# Designing a nanobody against a lasso peptide biosynthesis protein

The target is a lasso peptide biosynthesis protein from Gammaproteobacteria.

Target sequence, possibly a single domain: MDKIGGIEIKVAKNWIMNAMAIGERENDRLLSDIFSVYLESMLHNQWRGACHDLSTAFYMTLSEYDLKPTLCTGVVRSESNDLFDHSWVEINNKIYDFAICYPLTQGKVVSPPIFA

Starting nanobody, numbered sequentially along the chain: QWQLVESGGGLVQAGGSLRLSCTASGFTFKRFILGWYRQTAGNEREWVAFILPFGGSFYADSVEGRFTISRDNAKNTVYLQMNSLKPEDTAVYYCAAEGEDVEGDEPIEYWGQGTPVTVSS

Folding the sequences together gives this model.
């Protein structure tokens, strides 16, 4: 069974392509390219459960490009009612969260990556 | 009109190396996922390696450690370096470029014509 970073190849490819397609459609290519770099790096390096570090780095990169991000932290409830601490970024009340899709090895995938 | 052209295939002895190239015209690779696939007669085309738009690379278990995929977006070219070749690597090798259209979320797949590789004992 073909996987990358523990994720089915078809699913991971669709995640990458979807973020880039939305960026083209909404004329947000800079934002979607930066998001895609972080998503790709996370999967390639298998950085599971690294939402706080990765969201902070993403926030700092977006700030450098003057995209006015907000770094957010909170508690997330999965569909199985598990609670966990999480970090993500918001811009203009839209959510940008690639780390949600890549929990620790024992965790279950809660959501695909969120791009707006 | 788009085109993908593979080159670099040929006959090589087991233990040898080949470098495959695939160059695009009529479109640019920059935002595409690029891959190499291979096919023997009578079998389904199988995945060998792919590389994401920003350089993350992934390999089938059968080739990991021996093959390296890379991309040069400025030359619109993707490469497959094949080392320590085995007779079971004998196949026609295809490059592919995958993306989604902006409007419909439909996959776009572009395929080359293939370059044959033969690894002799």
């Amino acid at each position: 069974m073909d996987k990358i970073g523990g994720i089915e190849i078809k699913v991971a490819k669709n995640w990458i392509m979807n973020a880039m397609a939305i960026g083209e459609r909404e004329n947000d290519r800079l934002l979607s390219d930066i998001f895609s770099v972080y998503l790709e790096s996370m999967l390639h390096n298998q950085w599971r459960g690294a939402c706080h570090d990765l969201s902070t780095a993403f926030y700092m990169t977006l700030s450098e490009y003057d995209l006015k991000p907000t770094l957010c932290t909170g508690v997330v409830r999965s569909e199985s009612n598990d609670l966990f601490d999480h970090s993500w970024v918001e811009i203009n009340n839209k959510i940008y969260d690639f780390a949600i899709c890549y929990p620790l090895t024992q965790g279950k995938v809660v959501s695909p990556p969120i791009f707006a | 009109q788009w085109q993908l052209v593979e080159s670099g295939g040929g006959l090589v002895q087991a233990g040898g190396s080949l470098r495959l190239s695939c160059t695009a015209s009529g479109f640019t690779f920059k935002r595409f996922i690029l891959g190499w696939y291979r096919q023997t007669a009578g079998n389904e085309r199988e995945w060998v390696a792919f590389i994401l738009p920003f350089g993350g690379s992934f390999y089938a278990d059968s080739v990991e450690g021996r093959f390296t995929i890379s991309r040069d977006n400025a030359k619109n070219t993707v490469y497959l370096q094949m080392n320590s070749l085995k007779p079971e690597d004998t196949a026609v090798y295809y490059c592919a470029a995958e993306g989604e259209d902006v409007e419909g979320d439909e996959p776009i797949e572009y395929w080359g014509q293939g370059t044959p590789v033969t690894v002799s004992s």

All structures and binding outcomes here come from computation, not from experiment.

## 1. What does Gly99Leu do in CDR3?

Prediction: Gly99Leu is expected to give a weaker binder than the starting design, which remains the baseline.

Leucine, like glycine, only grazes the target's Met17. Meanwhile, the binder's Pro53 and Glu98 lose their packing against target Ile16 and Lys13, respectively. The added bulk may disturb the fit while contributing little itself.

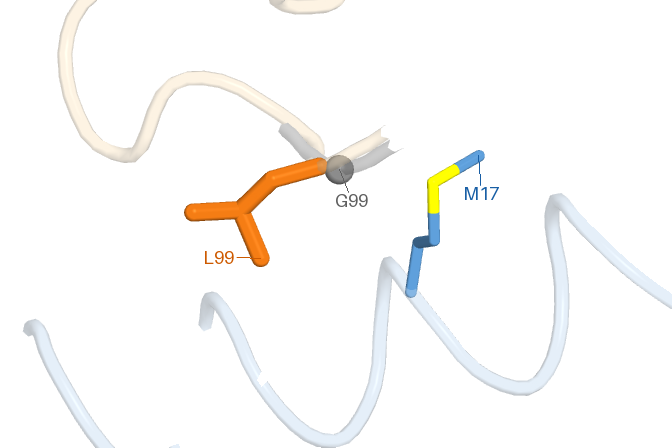
Gly99Leu beside target Met17, with the old side chain in gray, the new one in orange and target residues in blue. Dashes in these pictures mark polar contacts in a single prediction; a bond that most other predictions lack is treated as absent in the text.

## 2. How does Phe58Gln fare in CDR2?

Prediction: With Phe58Gln, the modelled interface deteriorates.

Phenylalanine rests against the target's Ile4 and His44. Glutamine trades those contacts for a hydrogen bond to the target's Lys3 backbone, and the binder's Tyr37 and Ser57 lose hydrogen bonds. This patch seems to prefer a broad ring to a flexible amide.

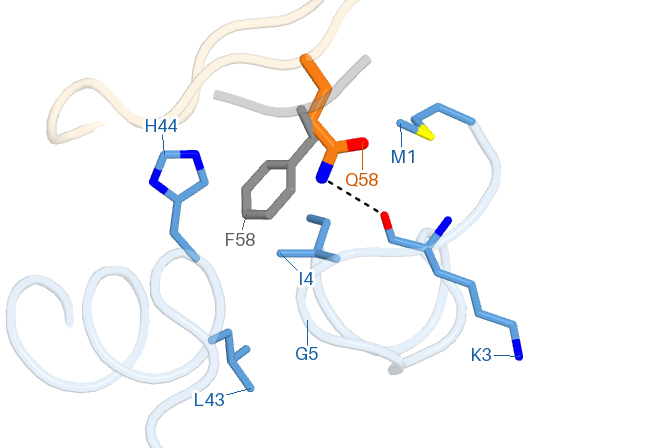
Phe58Gln near target Lys3, Ile4 and His44.

## 3. What happens when Gly56Phe adds a ring?

Prediction: The Gly56Phe variant is predicted to bind more tightly and becomes the baseline.

This CDR2 glycine offers only a backbone hydrogen bond to the target's Glu40. Phenylalanine instead lies across Glu40, Ser41 and His44, probably covering helix surface that glycine leaves bare. Even polar residues have carbon atoms for a ring to lean on.

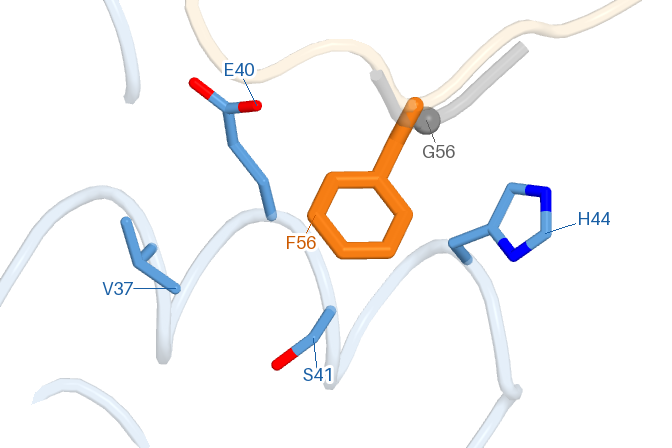
Gly56Phe with target Glu40, Ser41 and His44.

## 4. What does Phe54Asn change in the same loop?

Prediction: Phe54Asn is expected to weaken binding.

Phenylalanine touches the target's Asp33, Ser36, Val37 and Glu40, and its backbone hydrogen-bonds to Glu40. Asparagine replaces all this with a side-chain hydrogen bond to Glu40, apparently a poor trade. The binder's Arg31 also loses its salt bridge to target Asp33.

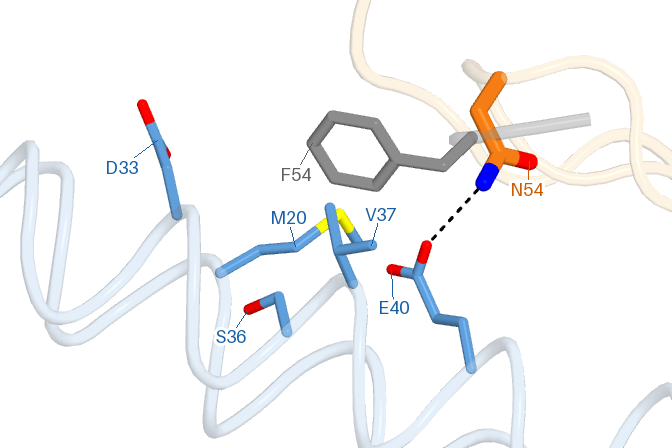
Phe54Asn beside target Asp33, Ser36, Val37 and Glu40.

## 5. How does CDR1 respond to Arg31Tyr?

Prediction: Arg31Tyr leaves predicted binding about the same and is not kept.

Arginine forms salt bridges with the target's Glu24 and Asp33 and hydrogen-bonds to its Met20 backbone, but sits near its positively charged Arg29. Tyrosine still touches Met20 and Arg29 and hydrogen-bonds to Asp33. Relief from repulsion may offset the lost attraction.

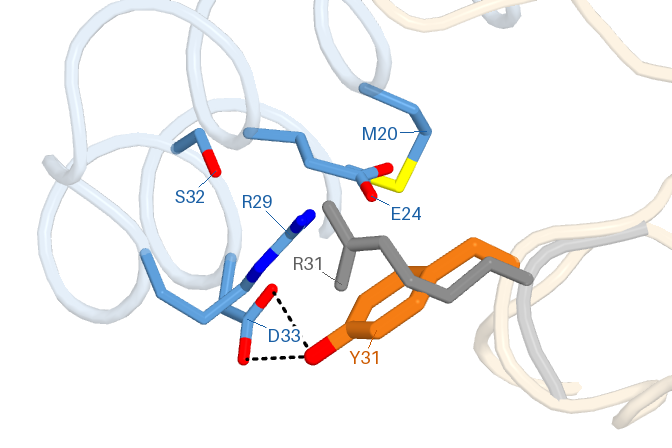
Arg31Tyr among target Met20, Glu24, Arg29 and Asp33.

## 6. What is the effect of Glu98Tyr?

Prediction: Glu98Tyr is expected to produce a far weaker binder.

In the baseline, this CDR3 glutamate lies against the target's Lys13 and forms a salt bridge with it. The variant cannot be placed reliably on the target, so its contacts are unknown. Lost charge pairing, added bulk or both could be responsible.

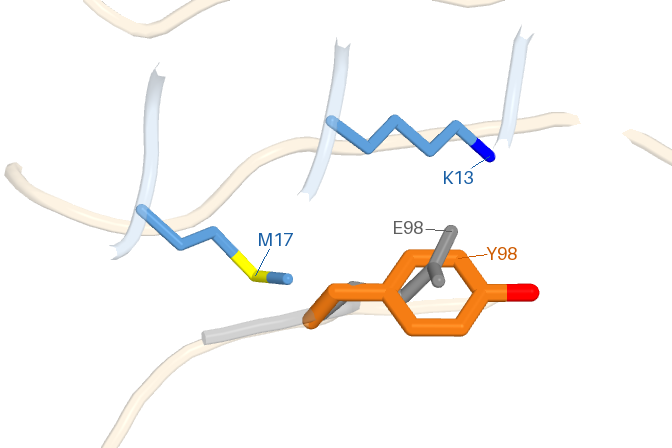
Glu98Tyr overlaid on the baseline pose, with target Lys13 and Met17.

## 7. What does a positive charge from Phe54Lys do?

Prediction: The modelled interface deteriorates sharply with Phe54Lys.

Lysine touches the target's Val37 and forms a salt bridge with its Asp33, but the binder's Arg31 loses its own bridge to that aspartate. The new pairing may merely replace an old one, while position 54 gives up its packing and backbone hydrogen bond with target Glu40.

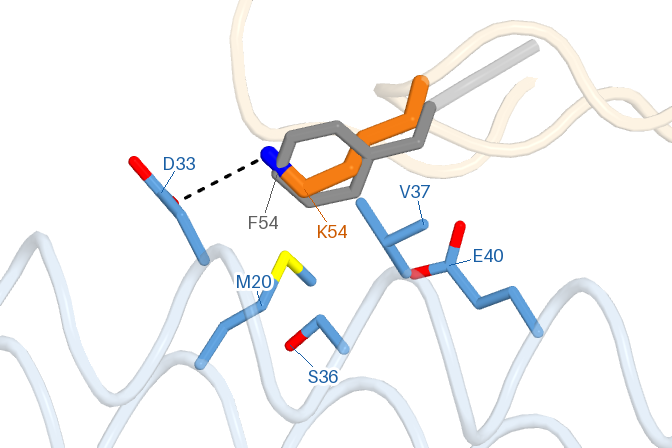
Phe54Lys near target Asp33, Val37 and Glu40.

## 8. How does Arg31Ile compare?

Prediction: Arg31Ile is predicted to bind about as well as the baseline, which stands.

Isoleucine sits against the target's Met20 and Glu24, with neither arginine's salt bridges nor its proximity to a like charge. The binder's Glu100 also gains a hydrogen bond to target Asn18. Charge at position 31 appears dispensable.

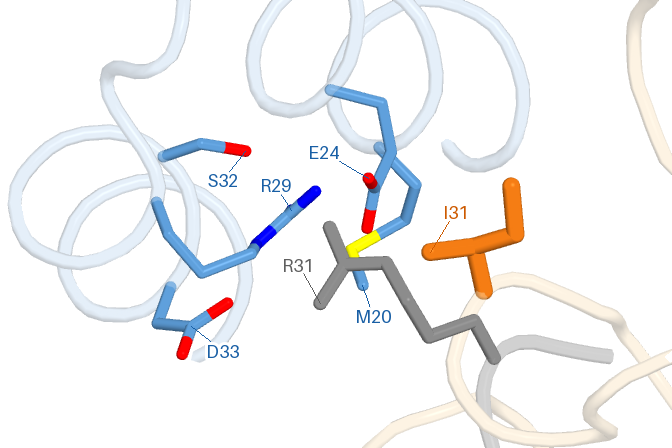
Arg31Ile with target Met20, Glu24, Arg29 and Asp33.

## 9. What comes of Arg31Tyr/Phe58Tyr?

Prediction: Arg31Tyr/Phe58Tyr makes little difference to modelled binding, and the pair is set aside.

The binder's Tyr31 touches target Met20 and Arg29, while its Tyr58 adds a hydrogen bond to target His44. Elsewhere, binder Tyr37 and Ser57 lose hydrogen bonds and Trp47 parts from target Ile9, so gains and losses may cancel.

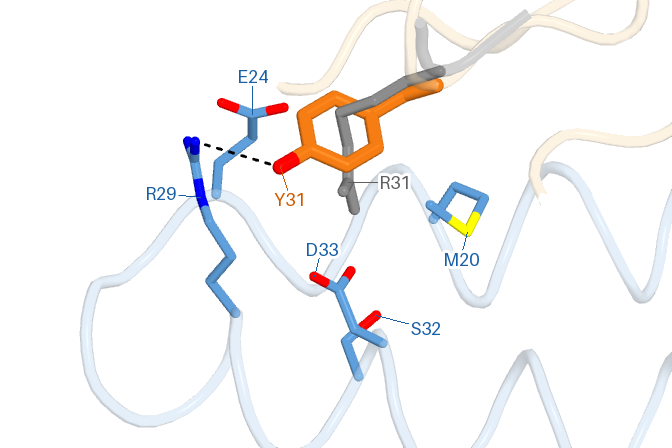
The Arg31Tyr edit beside target Met20 and Arg29.

## 10. Where does Arg31Ile/Phe54Ala lead?

Prediction: The Arg31Ile/Phe54Ala variant is expected to be a stronger binder, and both edits enter the baseline.

The binder's Ile31 meets target Met20 and Glu24. Its Ala54 no longer reaches target Asp33 or Ser36, but keeps contact with Val37 and Glu40, including the backbone hydrogen bond. Binder Val102 gains a backbone hydrogen bond to target Arg25.

Arg31Ile alone is neutral, which suggests that alanine contributes, by itself or together with isoleucine. Position 54 seemingly needs no large ring.

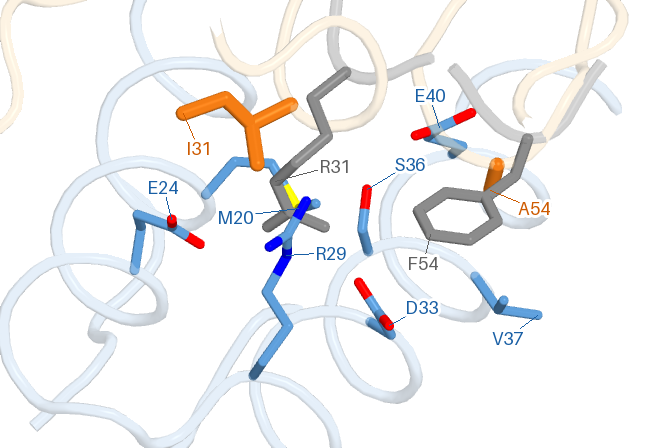
Arg31Ile/Phe54Ala with target Met20, Glu24, Val37 and Glu40.

## 11. What does Leu52Gln do in CDR2?

Prediction: With Leu52Gln, the nanobody is predicted to bind far more weakly.

Leucine nestles against the target's Ile16 and Glu40, whereas the variant yields no dependable bound structure. Glutamine is similar in size, so the likely difficulty is putting a polar amide against nonpolar Ile16.

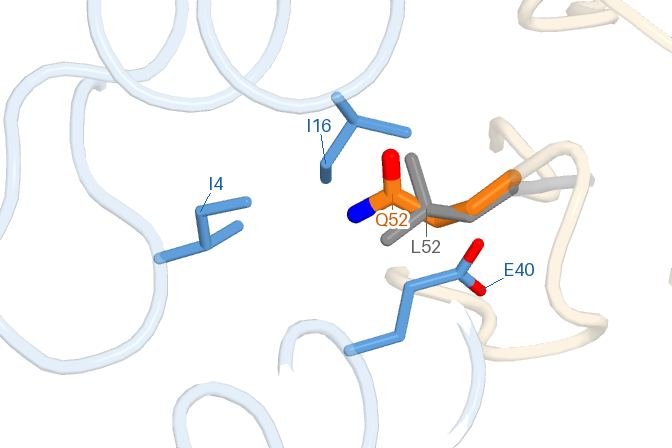
Leu52Gln superimposed on the baseline pose, near target Ile4, Ile16 and Glu40.

## 12. How does Phe58Tyr behave on its own?

Prediction: The modelled interface improves with Phe58Tyr, which joins the baseline.

The ring stays against the target's Ile4 and His44, now reaches Met1 too, and gains a hydrogen bond to His44. Unlike glutamine, tyrosine adds a polar contact without sacrificing packing, which probably explains the gain. Its neutral showing in step 9 comes with different residues at binder positions 31 and 54, so context may matter.

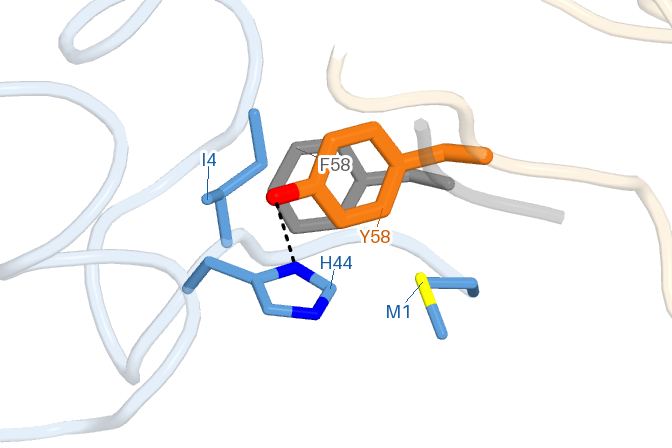
Phe58Tyr beside target Met1, Ile4 and His44.

## 13. What follows from Ile33Gln in CDR1?

Prediction: Ile33Gln is expected to make a weaker binder.

Both side chains touch the target's Lys13 and Met17, and glutamine adds a hydrogen bond to the Lys13 backbone. However, the binder's Glu98 loses its packing against that lysine. The new bond may not repay the cost of taking an amide out of water.

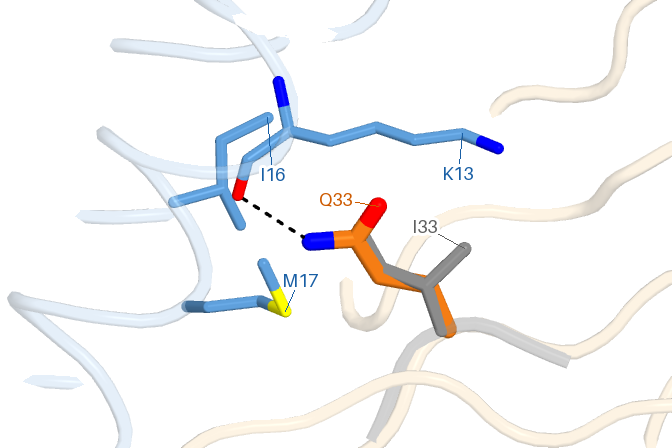
Ile33Gln with target Lys13, Ile16 and Met17.

## 14. How does Phe56Tyr/Val102Ile turn out?

Prediction: Modelled binding holds steady with Phe56Tyr/Val102Ile, and neither edit is adopted.

The binder's Tyr56 keeps the ring's contacts and adds a hydrogen bond to target Ser41. In CDR3, Ile102 shifts some packing from target Arg25 to Ala21 while retaining the backbone hydrogen bond to Arg25. These conservative swaps seem to do much the same jobs as before.

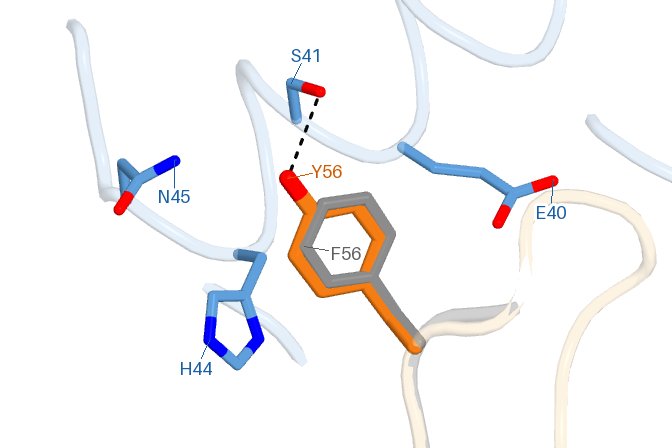
The Phe56Tyr edit near target Glu40, Ser41 and His44.

## 15. What happens when Leu52Ile moves a branch point?

Prediction: The Leu52Ile variant is predicted to bind more weakly.

Isoleucine touches the same target residues, Ile16 and Glu40, so its own contacts do not explain the result. The binder's Lys30 does come close to the like-charged target Arg29, possibly reflecting a subtle change in fit.

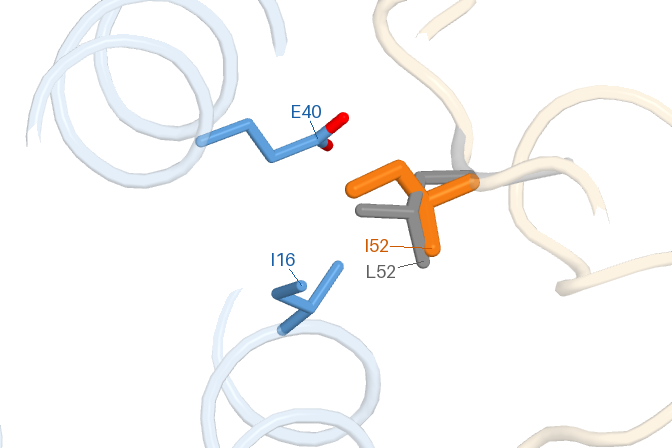
Leu52Ile beside target Ile16 and Glu40.

## 16. What does Thr28Tyr change in CDR1?

Prediction: Thr28Tyr leaves expected affinity essentially unchanged, so threonine stays.

Threonine touches and hydrogen-bonds to the target's Glu24. Tyrosine touches both Glu24 and target Arg29, with its hydrogen bond going to the arginine. This looks like an even exchange.

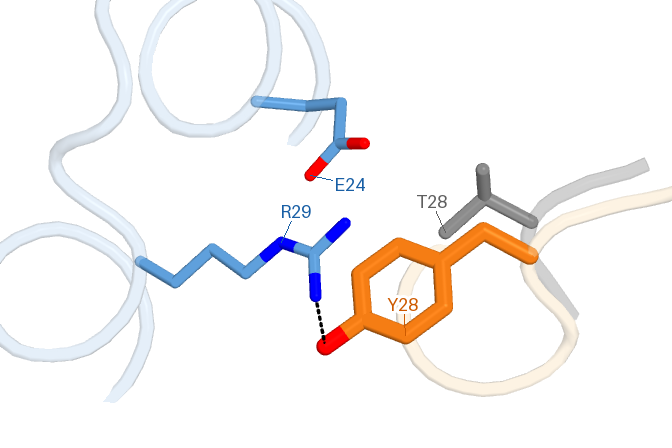
Thr28Tyr with target Glu24 and Arg29.

## 17. How does Leu52Ile/Asp101Trp fare?

Prediction: With Leu52Ile/Asp101Trp, the modelled interface deteriorates severely.

The binder's Ile52 again keeps leucine's partners. Its Asp101 has no steady contact, whereas tryptophan reaches target Ala21, but neighboring binder Glu100 loses its hold on target Met17 and Asn18. Since Leu52Ile alone costs less, tryptophan probably adds to the damage by unsettling CDR3.

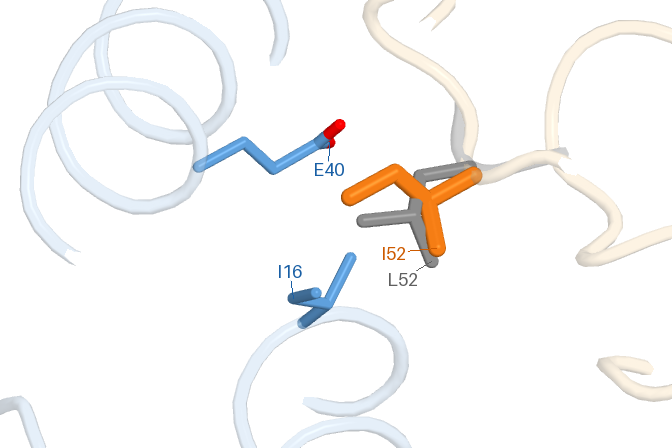
The Leu52Ile edit near target Ile16 and Glu40.

## 18. What is the effect of Leu52Asn/Phe56Tyr?

Prediction: A far weaker binder is expected from Leu52Asn/Phe56Tyr.

In the baseline, these positions cover target Ile16, Glu40, Ser41 and His44, but the variant's placement is too uncertain to assign contacts. Asparagine is the likelier cause, given the glutamine result in step 11 and the tolerated tyrosine in step 14, though neither edit is tested alone.

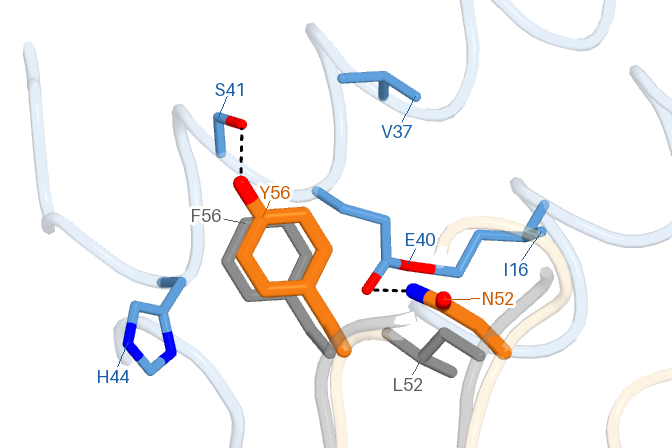
Leu52Asn/Phe56Tyr overlaid on the baseline pose, with target Ile16, Glu40, Ser41 and His44.

## 19. What comes of Ala54Ser/Tyr58Asp?

Prediction: The Ala54Ser/Tyr58Asp variant is predicted to bind much more weakly.

The nanobody shifts on the target. Its Ser54 touches target Asp33 instead of Val37 and Glu40, losing the backbone hydrogen bond. Binder Asp58 still hydrogen-bonds to target His44, but leaves Met1 and Ile4 and sits near negatively charged Glu40. Repulsion and lost packing plausibly contribute, although the edits' effects cannot be separated.

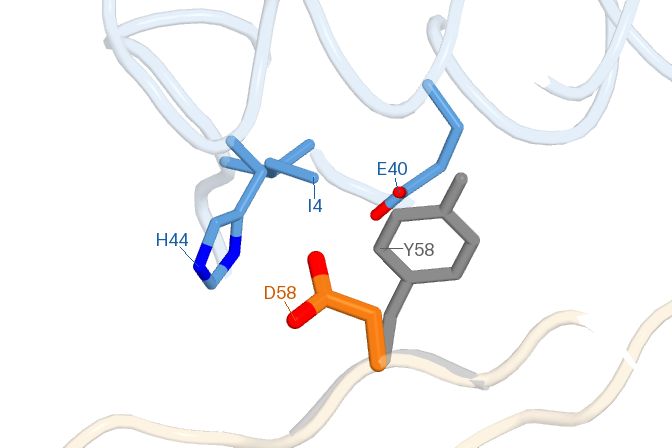
The Tyr58Asp edit near target Ile4, Glu40 and His44, with the baseline binder laid onto the new pose.

## The final design and what this target wants

The best design is the baseline from step 12, carrying Arg31Ile/Phe54Ala/Gly56Phe/Phe58Tyr. It is predicted to bind far more tightly than the starting nanobody, and its interface is modelled with confidence.

Final sequence: QWQLVESGGGLVQAGGSLRLSCTASGFTFKIFILGWYRQTAGNEREWVAFILPAGFSYYADSVEGRFTISRDNAKNTVYLQMNSLKPEDTAVYYCAAEGEDVEGDEPIEYWGQGTPVTVSS

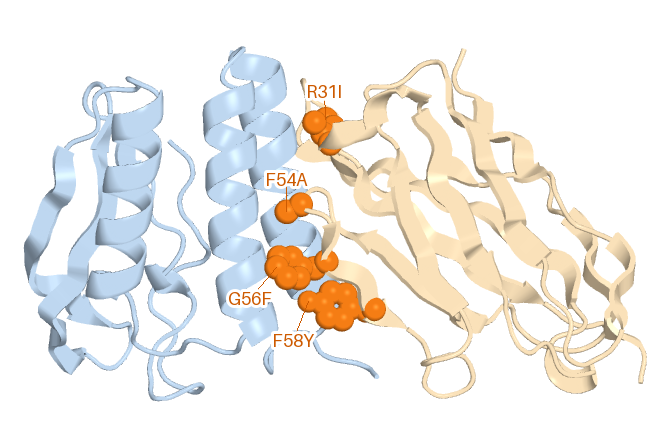
The final complex, with the target in pale blue, the binder in pale orange and side chains that differ from the start as orange spheres.

The predictions favor aromatic side chains in CDR2: a ring at binder position 56 across target Glu40, Ser41 and His44, and tyrosine at 58 against target Met1, Ile4 and His44. At binder position 52, they favor leucine, even over isoleucine. At 54, alanine suffices alongside Ile31, preserving contact with target Val37 and the backbone hydrogen bond to Glu40.

In the other loops, they favor nonpolar Ile33 against target Lys13 and Met17, acidic Glu98 paired with that lysine, and glycine over leucine at 99. The contacts of binder Glu100 around target Asn18 also look worth preserving. Binder positions 28 and 31 are more permissive.

The predictions argue against polar replacements at binder positions 33, 52 and 54, against losing the ring at 58, and probably against bulk at 101. A new hydrogen bond or salt bridge is no guarantee of tighter predicted binding here, especially when it displaces existing packing.